# Designing a minibinder against DNA recombination-mediator protein A

Target sequence: MKRIGVTGHRSIPDEALGHVRDGLRAVLREHEGPLEALSSLAEGADQLFAAIALECGADLTVVIPSGDYEDRFEDPGALAGYRRLKGRASQEIRLAFARSTDEAYYAAGTYIADSCDRLVAVWDGLPARGHGGTAEIVAYARALGKPVTVVWREGAARD

Starting binder sequence: SALRRLAARLRRRIREAVEEEVERIARRQRRAARRAGRGTRRARRRRRRAKRIIVLKFPFLRRLEALYERLLRVQRLLQ

In silico complex, binder last:
């Protein structure tokens, strides 16, 4: 079983979306055997990755950072997507944080990086601003010695 | 060097701790499900189809965070 985890931005500009989708598909199709995808199903990269992974026949593991996580989905479409994808998951890893804090998000991101054989990062390559973001999880995974595949359209600005 | 070997040991320990905790909880859940559903074919089929849910508690999460912190400190010294 190969395990592929995701980290990435919650907002993907329209101009990057096609490139990101194609890159995620390419990474997920590299392996022809059993595949496990790990995602927290946050809006943006996490949900896009999970949807494509399921299309590729992967088992989905959802890493839920906190008990109030659903309350943090402000967009009804994003909440509906979260629930739909979670319903298709074969496993949930629930971290026993009561609230959605930066600490809970970091714990979820590092859990994914620890558990995966490869991390896919939907990430513009810019430095972290100092809390729980995509750049921080990428730095953690690289320090851990995990392969990180960055998927982003060159020159596209993050919103 | 000794720092690189220490960092490698800490990385392995972190990975092993996470894998062991998840598997330990899963084994416990399988044993509990067998006790609750003993004797019926329907109950056994339900267990096989059920989504696997693993809850990682604060004591484990705190220990794991401490190990991560140590690894990060060692790796900064290597930089």
């Amino acid at each position: 079983m190969k395990r592929i985890g995701v980290t990435g931005h919650r907002s993907i500009p329209d101009e990057a979306l096609g490139h990101v989708r194609d890159g995620l598909r390419a990474v997920l199709r590299e392996h022809e055997g059993p595949l496990e995808a790990l995602s927290s199903l946050a809006e943006g990269a996490d949900q896009l990755f999970a949807a494509i992974a399921l299309e590729c026949g992967a088992d989905l593991t959802v890493v839920i950072p906190s008990g109030d996580y659903e309350d943090r989905f402000e967009d009804p479409g994003a909440l509906a997507g979260y629930r739909r994808l979670k319903g298709r998951a074969s496993q949930e890893i629930r971290l026993a944080f009561a609230r959605s804090t930066d600490e809970a998000y970091y714990a979820a991101g590092t859990y994914i990086a620890d558990s995966c054989d490869r991390l896919v990062a939907v990430w513009d390559g810019l430095p972290a601003r100092g809390h729980g973001g995509t750049a921080e999880i990428v730095a953690y995974a690289r320090a851990l010695g995990k392969p990180v595949t960055v998927v982003w359209r060159e020159g596209a600005a993050r919103d | 060097s000794a720092l690189r070997r220490l960092a490698a040991r800490l990385r392995r320990r972190i990975r092993e701790a996470v894998e062991e905790e998840v598997e330990r909880i899963a084994r416990r859940q399988r044993r509990a499900a067998r006790r609750a559903g003993r004797g019926t074919r329907r109950a056994r089929r339900r267990r096989r189809r059920a989504k696997r849910i693993i809850v990682l508690k604060f004591p484990f999460l705190r220990r794991l965070e401490a190990l991560y912190e140590r690894l990060l400190r060692v790796q900064r010294l290597l930089q």

The site on DNA recombination-mediator protein A combines an exposed strand, a loop and neighboring helices. The 79-residue binder pairs its short strand, positions 53 to 56, with the target backbone at E92, R94 and A96, while its helices reach target F97, Y111, D114 and Y140.

Nothing here has been measured: the structures and all effects on binding are a model's predictions. Each round makes replacements in the parent, the best binder so far.

## Round 1

Q: What follows from I to N at position 54 and L to V at position 56?

A: The pair is predicted to be severely damaging. In the parent strand, both side chains touch target I93, and L56 also reaches target L95 and Y111. The variant has no reliable placement, perhaps because polar asparagine and shorter valine cover this hydrophobic patch poorly. The parent stays.

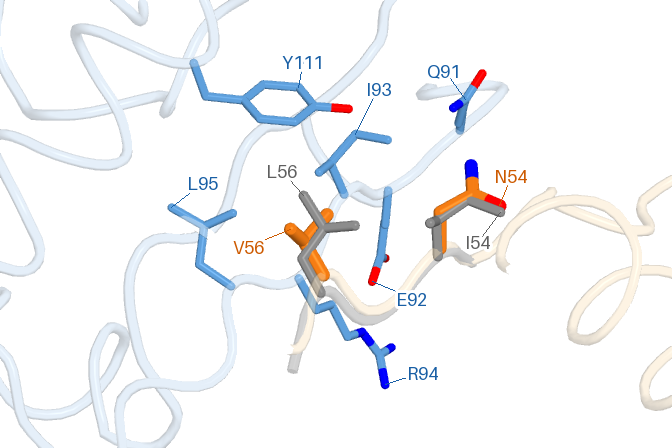
Replacements I to N at position 54 and L to V at position 56 near target I93, L95 and Y111, with old side chains gray, new ones orange and target residues blue. Only one of the repeated predictions is pictured each time, with dashes for its possible hydrogen bonds; the text counts only contacts that most of the models share.

## Round 2

Q: How does R to Q at position 52 fare with Y to D at position 68?

A: Heavy damage is predicted, and neither is kept. Binder R52 hydrogen-bonds to target S90, Q91 and E92, while binder Y68 lies against target T110, D114 and Y140. No trustworthy complex emerges; aspartate may be repelled by target D114, though its effect is not isolated.

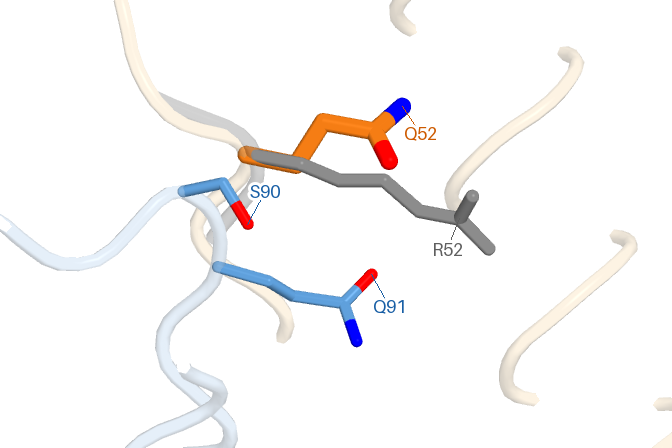
R to Q at position 52, beside target S90 and Q91.

## Round 3

Q: What about R to M at position 52 and Y to L at position 68?

A: These too are predicted to be very damaging, so the parent stands. Neither new side chain can reproduce the old hydrogen bonds to target Q91 and D114, but with the binder's placement uncertain, the cause remains open.

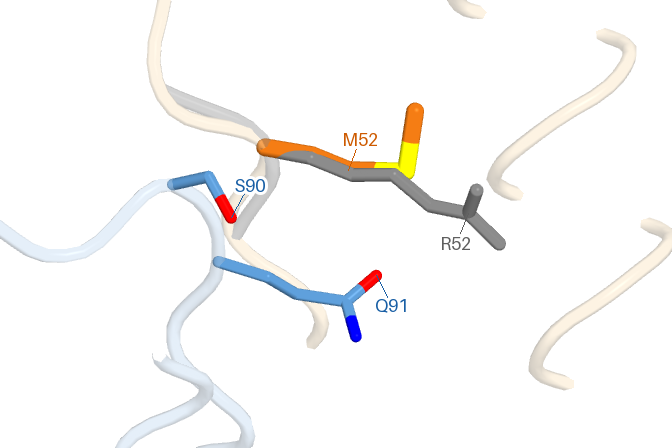
R to M at position 52, beside target S90 and Q91.

## Round 4

Q: What comes of V to Q at position 18 and L to R at position 72?

A: The combination is predicted to be advantageous and becomes the parent. In the first helix, Q18 keeps valine's contact with target Y111, adds target D114 and hydrogen-bonds to target S115. Binder L72 only grazes target Y106, and its successor R72 finds no stable partner. Binder E19 also gains a salt bridge to target R3. Glutamine's reach and polar tip plausibly help, although the replacements are tested only together.

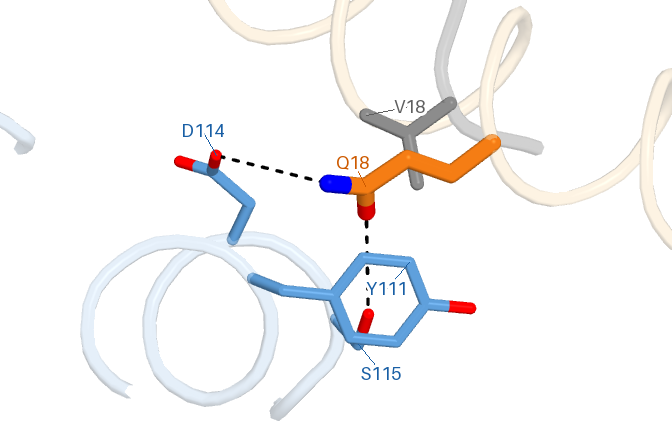
V to Q at position 18, with target Y111, D114 and S115.

## Round 5

Q: How does the design respond to R to K at position 52 and Q to L at position 75?

A: The change is predicted to be strongly damaging and is dropped. Parent R52 sits against target Q91, and parent Q75 hydrogen-bonds to the backbone of target A143. Lysine preserves the charge, but leucine's side chain cannot make that bond, which may contribute to the lack of a dependable pose.

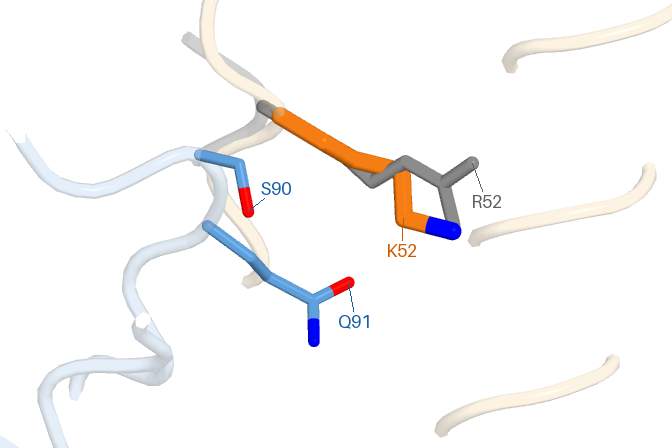
R to K at position 52, near target S90 and Q91.

## Round 6

Q: What happens with R to D at position 52 and L to F at position 61?

A: The predicted effect is damaging, leaving the parent in place. Binder D52 keeps the backbone bonds but leaves target Q91, and binder F61 keeps target L95 but loses F97. The binder's first helix also sheds contacts with target Y111, D114 and L144, suggesting that the disturbance spreads.

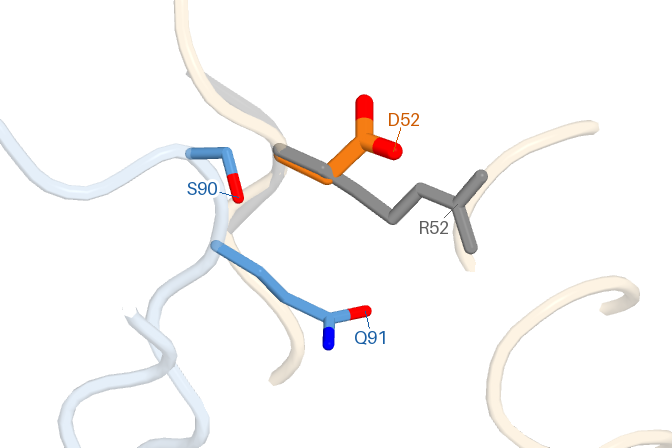
R to D at position 52, near target S90 and Q91.

## Round 7

Q: What do Q to N at position 18 and L to W at position 61 do?

A: They are predicted to be damaging and are discarded. The binder's shorter N18 hydrogen-bonds to target D114 instead of S115, while its bulky W61 trades target L95 for A107. Binder E65 also comes close to target E103, a probable source of repulsion.

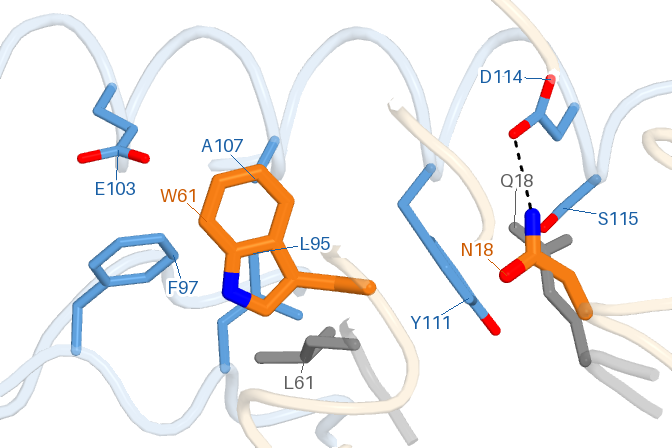
Q to N at position 18 and L to W at position 61, among target L95, F97, A107, D114 and S115.

## Round 8

Q: What results from I to W at position 53 and F to M at position 58?

A: Damage is predicted, so the parent remains. On the binder strand, W53 retains target E92 but loses R94; in the binder loop, M58 touches target A96 and F97 as phenylalanine does. The cost may lie partly elsewhere, since binder Q18 loses its bond to target S115 and binder E65 approaches target E103.

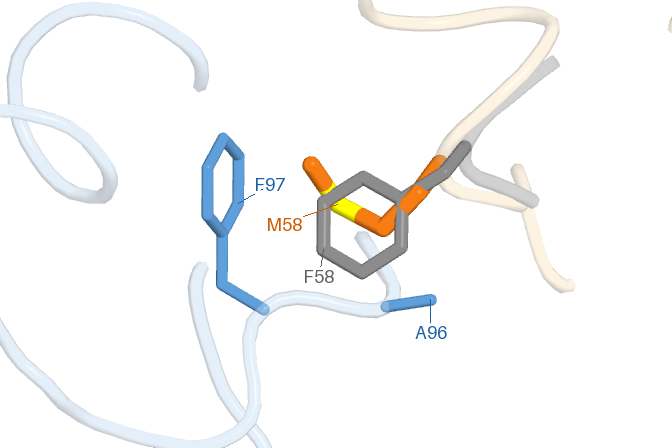
F to M at position 58, with target A96 and F97.

## Round 9

Q: How do L to D at position 56 and Y to L at position 68 fare?

A: This pair is predicted to be highly damaging and is set aside. Parent L56 nestles among target I93, L95 and Y111, and parent Y68 touches target Y140. Burying a charge at position 56 is probably costly, and the variant cannot be placed reliably.

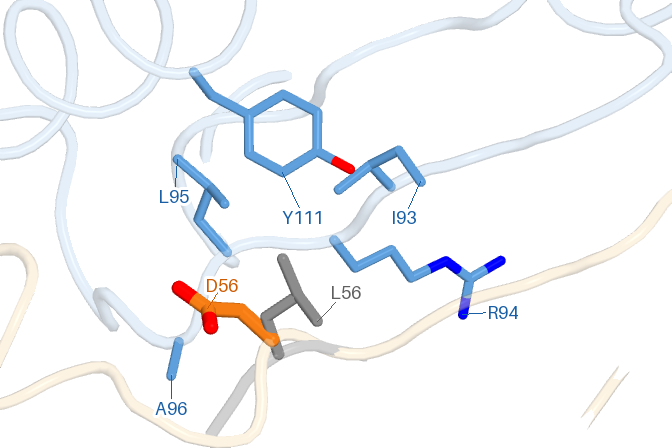
L to D at position 56, facing target I93, L95 and Y111.

## Round 10

Q: What is the effect of I to M at position 54 and L to K at position 56?

A: Severe damage is predicted, and the parent is retained. Both original side chains cover target I93, whereas the variant has no convincing bound arrangement. A positive charge seems no better suited to this patch than a negative one, though losing isoleucine's strand-favoring branch may also matter.

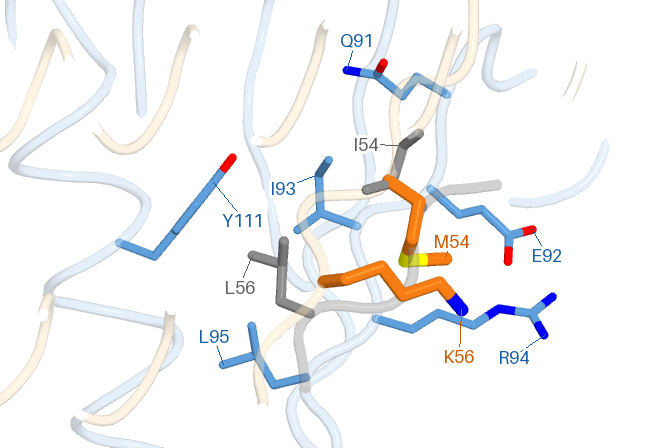
I to M at position 54 and L to K at position 56, overlaid on the parent's pose near target I93, L95 and Y111.

## Round 11

Q: What follows from I to Y at position 14 and I to A at position 53?

A: The replacements are predicted to be very damaging, and neither carries forward. Parent I14 contacts target D114, and parent I53 contacts target E92 and R94. Tyrosine might crowd the interface while alanine removes packing, but no reliable structure shows this.

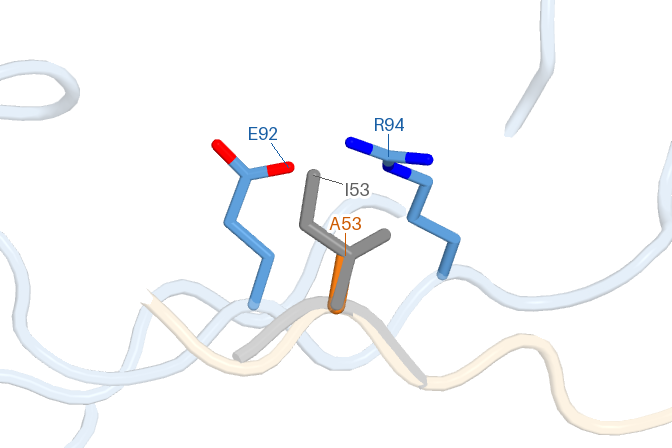
I to A at position 53, beside target E92 and R94.

## Round 12

Q: What about K to I at position 57 and Q to W at position 75?

A: Together they are predicted to be strongly damaging; the parent stays. Binder K57 merely brushes target A96, while binder Q75 hydrogen-bonds to target A143. The variant's placement is uncertain, possibly because tryptophan fits poorly where that slim amide sits.

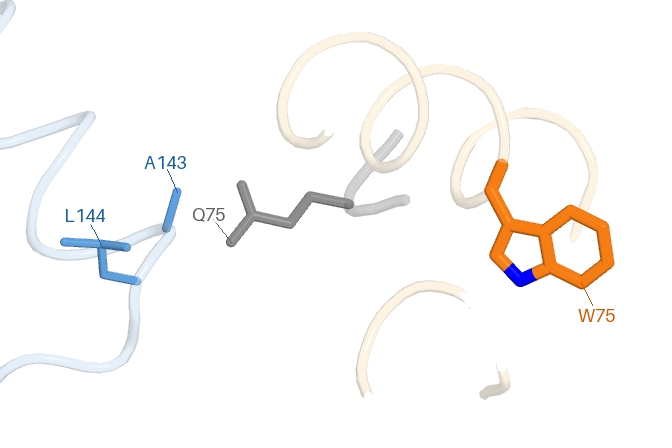
Q to W at position 75, overlaid on the parent's pose near target A143 and L144.

## Round 13

Q: What happens with E to V at position 65 and Y to M at position 68?

A: The result is predicted to be highly advantageous, making this the new parent. Where binder E65 has no lasting contact, V65 rests against target F97 and E103. Binder M68 meets target Y106 and A107 in place of tyrosine's partner, Y140.

The first helix adjusts too: binder R11 gains target Y140 and A143, binder R15 takes over from I14 at target D114, and hydrogen bonds to target L144 and S115 disappear. Removing an acid near target E103 while adding nonpolar packing may explain the gain, but neither replacement earns sole credit.

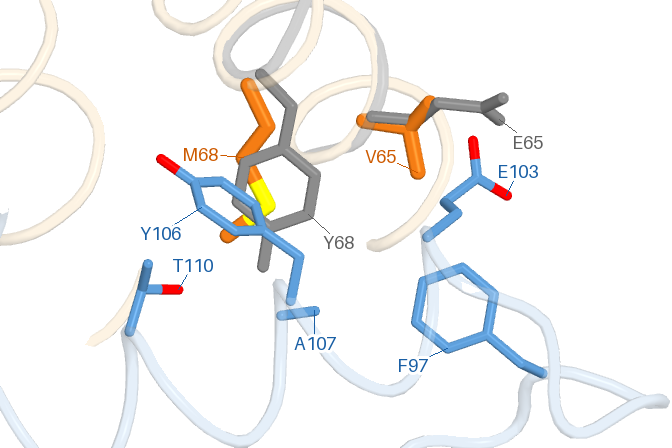
E to V at position 65 and Y to M at position 68 near target F97, E103, Y106 and A107, with the old binder overlaid on the new pose.

## Round 14

Q: What do A to R at position 26 and K to D at position 51 do?

A: They are predicted to be advantageous, and both enter the parent. Binder R26 hydrogen-bonds to target Q91, where alanine makes no regular contact. Binder D51 gives up all of lysine's contacts, including a salt bridge to target E92, and binder R52 releases target S90 and Q91. These losses are apparently outweighed, perhaps helped by binder Q18 bonding to target D114 and binder L56 regaining target Y111.

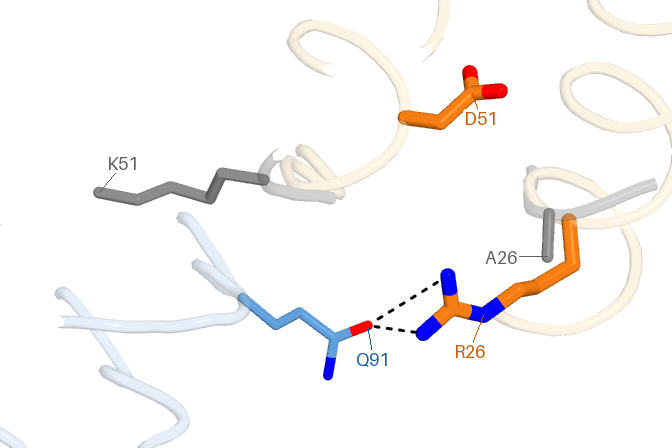
A to R at position 26 and K to D at position 51, shown with target Q91 and the old binder overlaid on the new pose.

## Round 15

Q: How do R to L at position 15 and R to W at position 52 fare?

A: A damaging effect is predicted, so neither is adopted. Binder L15 still touches target D114, and binder W52 keeps the backbone bond to target E92 while adding contact with Q91. The contacts do not explain the decline, though losing positive charge near target acids could contribute.

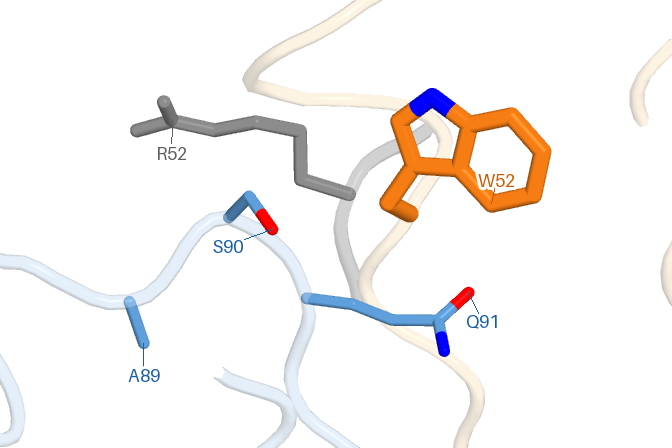
R to W at position 52, beside target A89, S90 and Q91.

## Round 16

Q: What comes of M to L at position 68 and R to V at position 72?

A: The pair is predicted to be severely damaging, and the parent holds. By now binder R72 forms salt bridges with target D102 and E136 and joins binder M68 against target Y106. Neither new residue keeps hold of the target, and the binder shifts. Shorter, branched side chains probably lack the reach, and valine also lacks the charge.

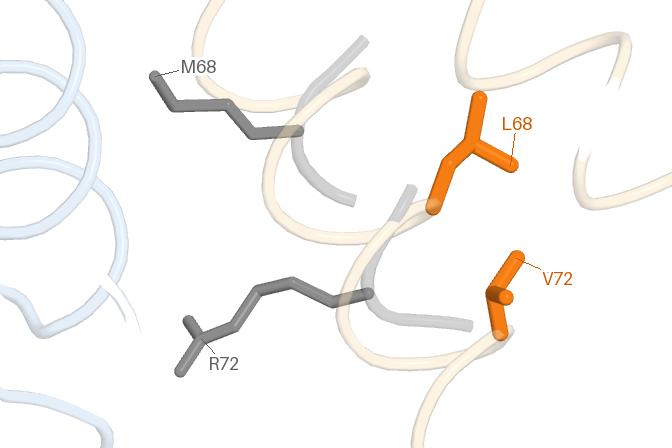
M to L at position 68 and R to V at position 72, with the old binder overlaid on the new pose.

## The final design

The best design comes from round 14 and also carries the replacements from rounds 4 and 13. Relative to the start, the set is predicted to be highly advantageous.

Final binder sequence: SALRRLAARLRRRIREAQEEEVERIRRRQRRAARRAGRGTRRARRRRRRADRIIVLKFPFLRRLVALMERLRRVQRLLQ

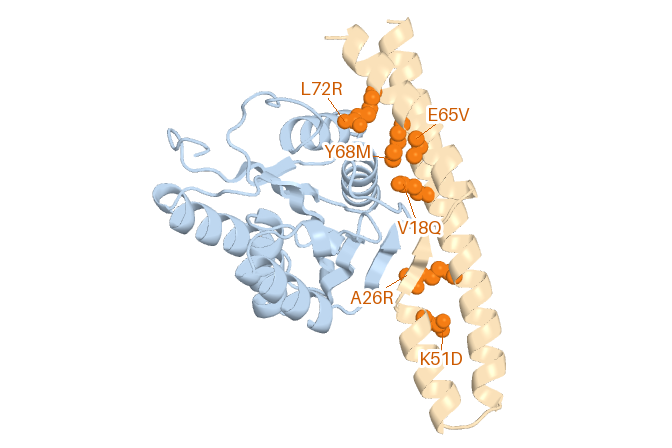
The whole final complex, with the target pale blue, the binder pale orange and side chains that differ from the start as orange spheres.

## What this target wants

The predictions favor a binder strand paired with target E92, R94 and A96, with hydrophobic I54 and L56 covering the patch around target I93. Binder I53 and V55 flank target R94, and binder F58 and L61 cover target F97.

In the binder's last helix, they favor nonpolar V65 near target E103, flexible M68 against target Y106 and A107, and positive R72 by target D102 and E136. In its first helix, long polar or charged side chains suit the site: R11 at target Y140, R15 and Q18 at target D114, and R26 at target Q91.

Because replacements come in pairs, individual preferences are inferences. The predictions disfavor designs with a charged or shorter residue at binder position 56, aromatics at 61, leucine or aspartate at 68, or hydrophobic residues at 75. They also argue against placing an acid beside target E103 or replacing binder R52, I53 or I54.